A helical protein surface keeps most of its backbone hydrogen bonds to itself, so a binder must recognize it largely through side chains. The target here, a four helix bundle protein, offers a chemically mixed set: charged groups and serine hydroxyls that need polar partners lie beside aromatic and aliphatic groups that favor burial.

Target sequence: MQRPERDRKEPTEFNVIVKAKDLVKHTFTITNSTERYPKKYRFTLVNRIQDKAVDIYECVLEANELDLRDAQEYRQRQKLQAKALTYCKELLFFIELSQEMGFISMSSCEYWSKLALEVKYMTTAWKKRDKTRA

Starting nanobody (VHH): EVQLLESGGGLVQPGGSLRLSCAASGFAIKDHAMSWVRQAPGKGPEWVSAIIGDGNYTDYADSVKGRFTISRDNSKNTLYLQMNSLRAEDTAVYYCAKFTVTFGGLKEYRGQGTLVTVSS

Co-folded model of the target and the binder:
Amino acid sequence: MQRPERDRKEPTEFNVIVKAKDLVKHTFTITNSTERYPKKYRFTLVNRIQDKAVDIYECVLEANELDLRDAQEYRQRQKLQAKALTYCKELLFFIELSQEMGFISMSSCEYWSKLALEVKYMTTAWKKRDKTRA
Amino acid sequence: EVQLLESGGGLVQPGGSLRLSCAASGFAIKDHAMSWVRQAPGKGPEWVSAIIGDGNYTDYADSVKGRFTISRDNSKNTLYLQMNSLRAEDTAVYYCAKFTVTFGGLKEYRGQGTLVTVSS
Repeated sequence: MQRPERDRKEPTEFNVIVKAKDLVKHTFTITNSTERYPKKYRFTLVNRIQDKAVDIYECVLEANELDLRDAQEYRQRQKLQAKALTYCKELLFFIELSQEMGFISMSSCEYWSKLALEVKYMTTAWKKRDKTRA
Repeated sequence: EVQLLESGGGLVQPGGSLRLSCAASGFAIKDHAMSWVRQAPGKGPEWVSAIIGDGNYTDYADSVKGRFTISRDNSKNTLYLQMNSLRAEDTAVYYCAKFTVTFGGLKEYRGQGTLVTVSS
């Protein structure tokens, strides 16, 4: 019935949530730098970027609270996972835009993009695993 | 073309210190985000630390903060990880990693790794 512990090799839902938290922390760290982001872009860009990072975290947290064995909750869980993936794509664009506008270096763009892509990849795998478990 | 070679691992007692090195070729480490990742036996990979050339920004996993220090020597194209106050749970293969964002997503380059064993 219960699988042997040694067969547990894949990242858990907890790991997705941890990575989403890391993404939020880094996003606030880099975008709160007034030396990098001119004040005039606070409301049109910076706040939007920060909202996307928080939205990703909220989506994965809420998805994890839904029971994949309940048909209605499974559908809602899948929708939240898909929304988180869409928000990751949007955040990746804003990271790229920040580099293209000269607000962040290529090195900063790479690291921040890596964090966002990790969340995106792990959420994609999580969504696929849920299909095989539901 | 991108090559990363980790070294400096070994056997050390709890409380001891080690310094890991990562010799890079095929690119300049000053222009890219660099990181250390470790993998303990039977566990998945764990990010340890990163350094960004932009103002020498560094970041650390909570589990190693205050004990490990990431650094680099751009003239030698070499990344370092100074590990102090080592504990048994630090036992792992340590990898140096470089990431590049491409149209297809994230491309990760890492070396063969260097084994660190912390044991009495």

All structures and binding changes come from a model's predictions, not from measurement. Each variant is built on, and compared with, the parent sequence, meaning the best design so far.

## H32N

With H32N in the binder's CDR1, computed binding goes down. The parent's histidine both hydrogen bonds to target E110 and rests against it. Asparagine can also donate a hydrogen bond, but it is shorter and has no ring, so it may not do both jobs. The variant cannot be placed reliably on the target and is dropped.

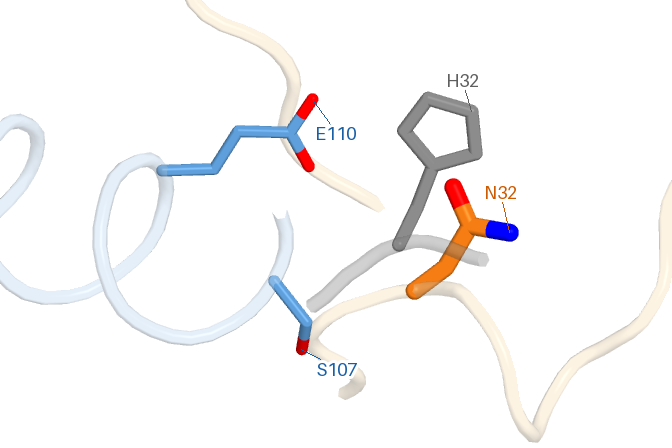
H32N is shown with the old side chain in gray, the new one in orange, and target S107 and E110 in blue. Only one of the repeated predictions is pictured each time, with dashes for its possible hydrogen bonds; the text follows the consensus of the predictions, so the two can differ.

## I52N

The CDR2 edit I52N is computed to be unfavorable. Isoleucine lies against target Y111, whereas the asparagine variant has no dependable binding geometry. A polar amide is probably a poor substitute for hydrocarbon beside an aromatic ring. I52 stays.

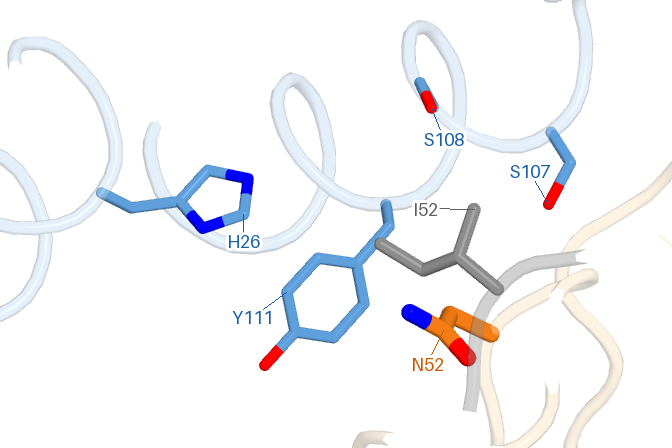
I52N is shown with target H26, S107, S108 and Y111.

## A50F, I52H, G53N and D59K

Together, the CDR2 edits A50F, I52H, G53N and D59K are expected to hurt. In the parent, binder A50 and I52 lean on target Y111, binder D59 grazes it, and the backbone of binder G53 hydrogen bonds to target S107. The variant's placement is uncertain. Added bulk may crowd the tyrosine, but no single edit can be blamed, and none is kept.

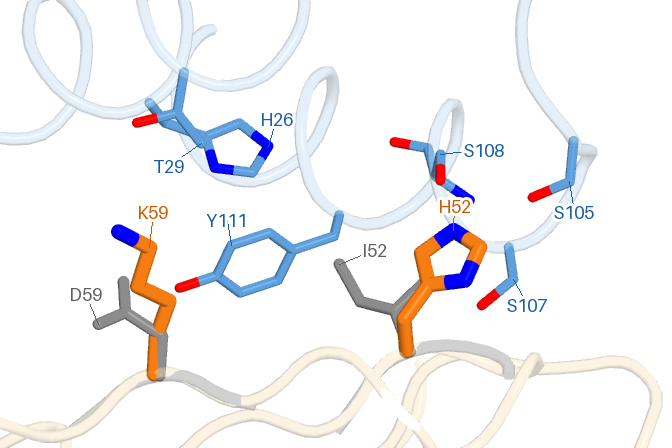
I52H and D59K are overlaid on the parent's pose with target H26, T29, S105, S107, S108 and Y111.

## H32K

Computed binding goes down with H32K. Lysine might seem a natural partner for target E110, yet no trustworthy arrangement replaces the histidine's hydrogen bond and packing. Positive charge on a flexible chain is apparently not enough, and the parent sequence stands.

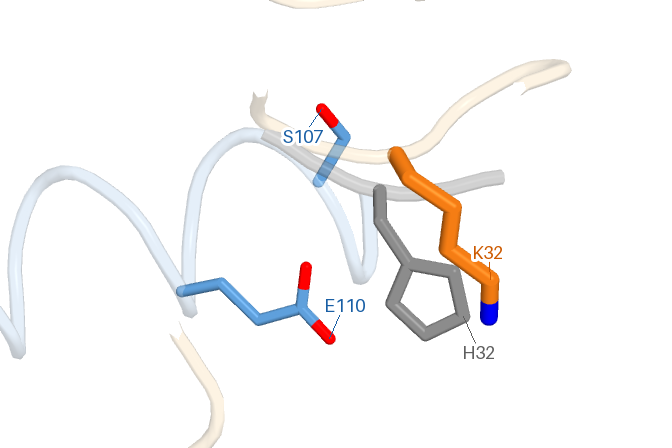
H32K is overlaid on the parent's pose beside target S107 and E110.

## H32S

H32S is computed to be unfavorable and is set aside. Serine is probably too short to reproduce the contacts with target E110, though the complex is too uncertain to show this. Alongside asparagine and lysine, it suggests that histidine suits this position by combining a hydrogen bonding group with a flat packing surface.

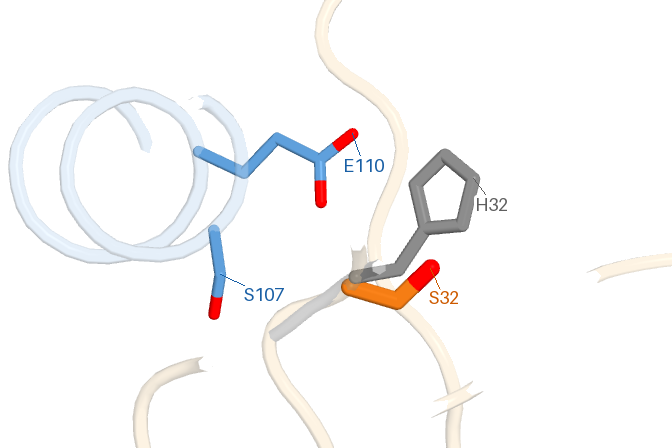
H32S appears with target S107 and E110.

## F99R

In CDR3, F99R is expected to hurt. Phenylalanine sits against target K114, whose methylene chain offers a nonpolar surface. Arginine leaves the binding mode unresolved, plausibly because it brings a positive charge close to the lysine's own. The edit is discarded.

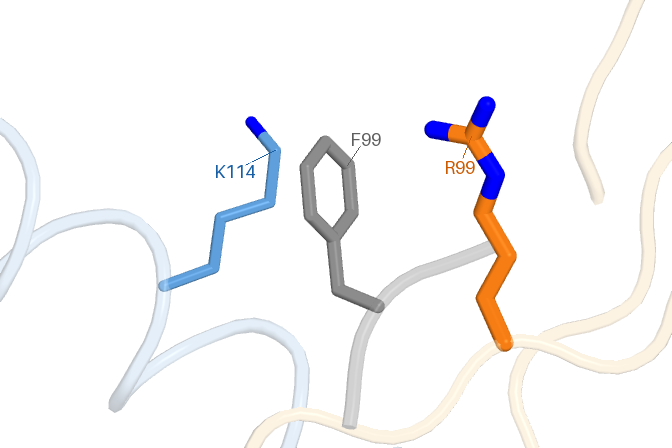
F99R is drawn next to target K114.

## G53D

With G53D in CDR2, computed binding goes up. Glycine and aspartate make the same backbone hydrogen bond to target S107, so the contacts do not explain the gain. Aspartate might restrict the loop's flexibility or suit the nearby hydroxyls. This variant becomes the parent sequence.

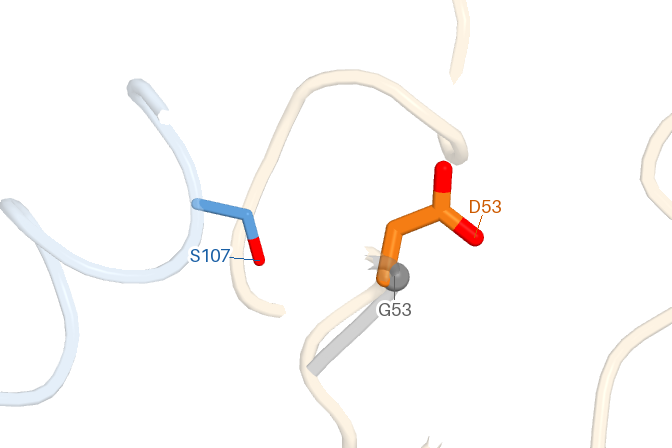
G53D is shown beside target S107.

## F99L

F99L leaves computed binding about where it was. Leucine rests on target K114 just as phenylalanine does. Given the result with arginine, the position seems to need nonpolar character more than aromaticity. The parent sequence retains F99.

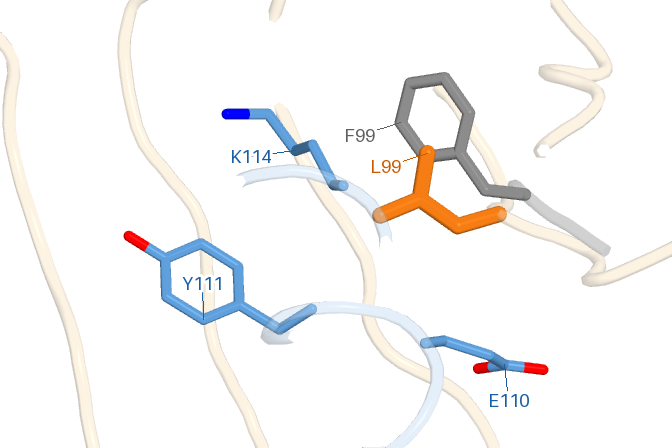
F99L appears with target E110, Y111 and K114.

## I52Q

I52Q is computed to be strongly unfavorable. In the current parent, isoleucine nestles against target S107, S108 and Y111; with glutamine, no clear docking emerges. Amides of both lengths have now fared poorly, which points to polarity or lost branching more than reach. I52 is retained.

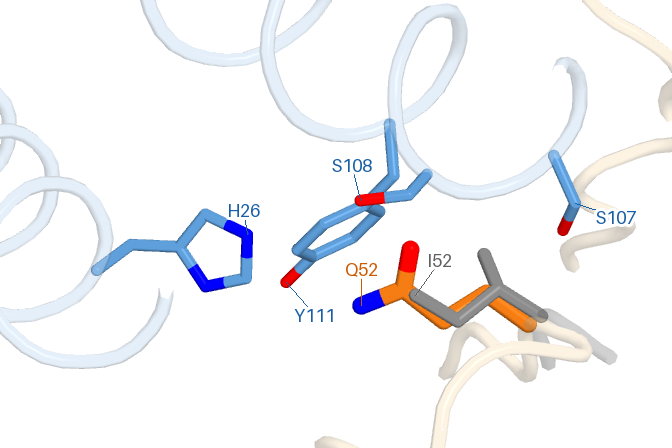
I52Q is drawn among target H26, S107, S108 and Y111.

## D53S

Computed binding goes down sharply with D53S. Serine could in principle keep the backbone hydrogen bond to target S107, but the variant has no well-defined position on the target. Merely replacing glycine therefore seems insufficient, and aspartate's charge or conformational preference may matter. D53 stays.

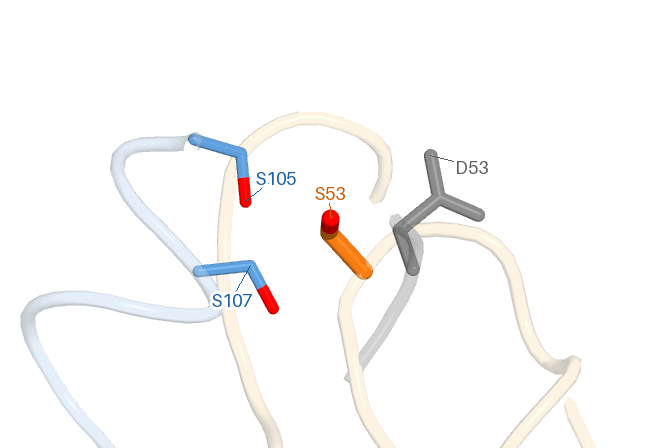
D53S is overlaid on the parent's pose with target S105 and S107.

## T100S

The CDR3 edit T100S is computed to be neutral. Both side chains only brush target E110, so threonine's methyl group probably contributes little. A hydrogen bond appears between binder D53 and target S105 without evident benefit, and the parent sequence is unchanged.

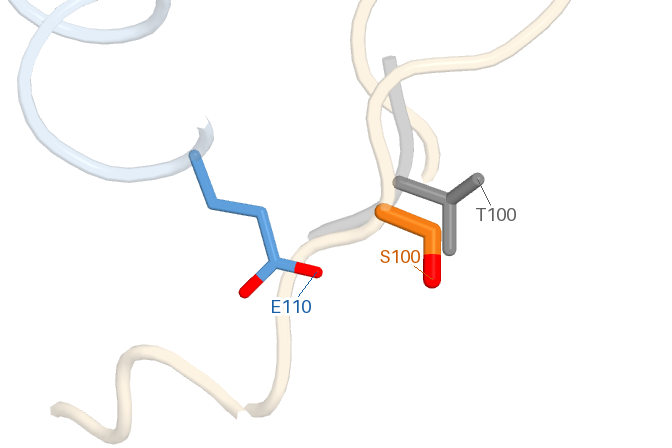
T100S is shown near target E110.

## L106Y

L106Y, in CDR3, is expected to make little difference. Leucine contacts target K114 and L117, while the longer tyrosine contacts target L117 and Y121, and binder V101 gains packing against target S113. This looks like an even exchange of contacts, and the edit is not adopted.

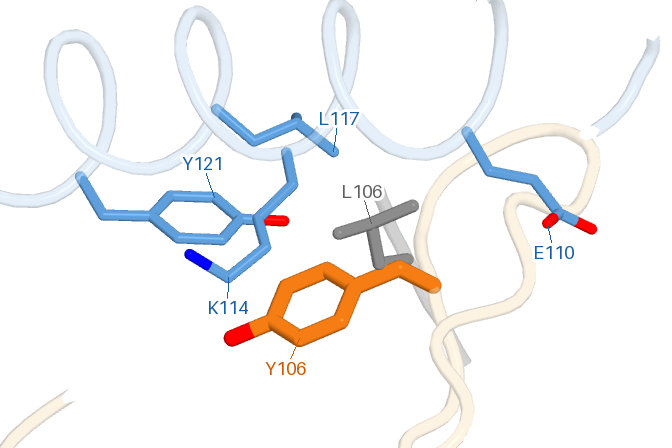
L106Y appears with target E110, K114, L117 and Y121.

## I29F, F99L, T100S and G105T

When I29F in CDR1 is combined with F99L, T100S and G105T in CDR3, computed binding goes up. Binder position 29 has no persistent target contact before or after. Binder L99 preserves the packing against target K114, S100 loses the faint contact with target E110, and T105 skims target Y121 as well as the L117 that glycine grazed.

The nanobody also shifts on the target. Its D53 gains packing and a further hydrogen bond with target S107, its V101 moves from target E110 to S113, and its I52 comes away from target Y111. F99L and T100S were each neutral alone, so the gain could stem from the other edits or from the combination. All four enter the parent sequence.

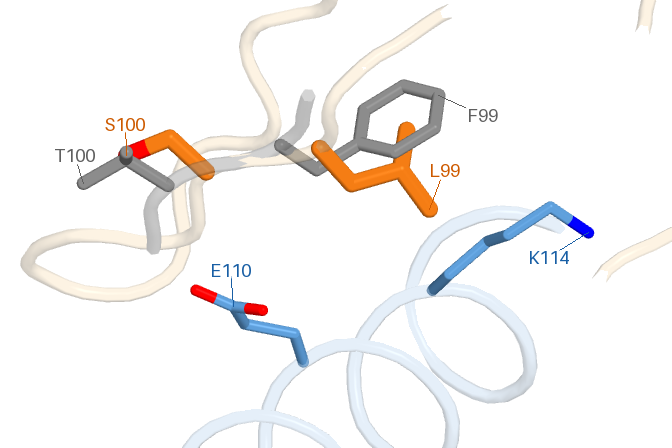
F99L and T100S are shown with target E110 and K114.

## Y57I

The CDR2 edit Y57I is expected to help. Tyrosine spans target H26 and Y111, whereas isoleucine keeps only Y111. Binder I52 regains its contact with that ring, while binder V101 loses one with target L117. The smaller, branched side chain may let CDR2 fit more closely around the target tyrosine. The edit is carried forward.

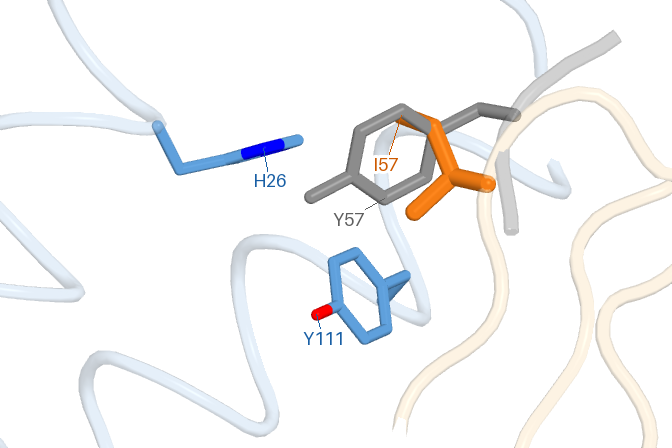
Y57I is drawn with target H26 and Y111.

## A50K

A50K, in CDR2, is computed to be highly unfavorable. Alanine's methyl group sits against target Y111, and the lysine variant yields no credible complex. A long, charged chain probably cannot be accommodated there. This agrees with the earlier variant containing A50F, although that one carried other edits too. A50 is kept.

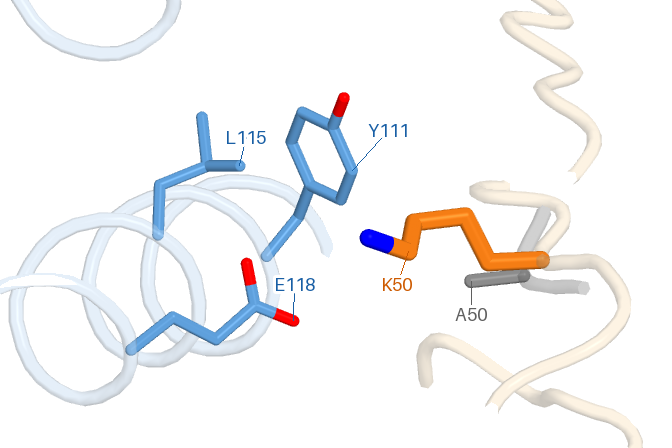
A50K appears with target Y111, L115 and E118.

## The resulting design

The best design carries I29F, G53D, Y57I, F99L, T100S and G105T. Its computed binding is far better than that of the starting nanobody, and its interface is predicted with moderate confidence.

Final sequence: EVQLLESGGGLVQPGGSLRLSCAASGFAFKDHAMSWVRQAPGKGPEWVSAIIDDGNITDYADSVKGRFTISRDNSKNTLYLQMNSLRAEDTAVYYCAKLSVTFGTLKEYRGQGTLVTVSS

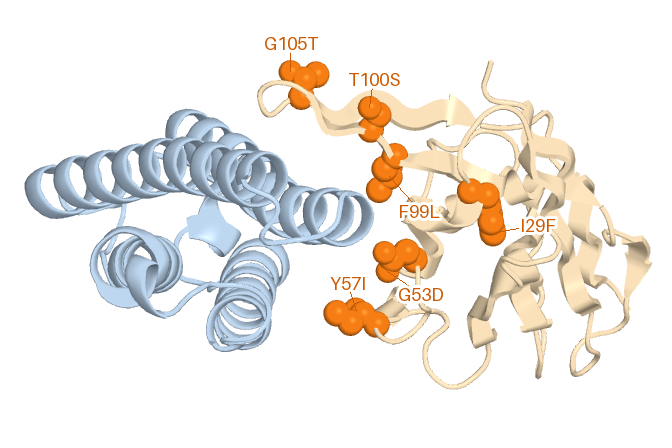
The final complex shows the target in pale blue and the binder in pale orange, with side chains that differ from the start as orange spheres.

## What the target asks of a binder

Around target Y111, the predictions favor compact, nonpolar side chains: alanine at binder position 50 and isoleucine at 52 and 57, with binder D59 adding a hydrogen bond. At target S107 and E110 they favor specific polar partners, namely aspartate at binder position 53 and histidine at 32, supported by backbone hydrogen bonds from binder D31 and A33.

CDR3 appears more tolerant. Binder position 99 accepts leucine or phenylalanine against target K114, which framework W47 also contacts, and position 106 accepts leucine or tyrosine against target L117. Binder V101 rests on target S113, and the backbones of binder F103 and G104 hydrogen bond to target E96, though these positions were not varied.

The predictions argue against amides at binder position 52, lysine and perhaps other large residues at 50, arginine at 99, serine at 53, and asparagine, lysine or serine in place of H32.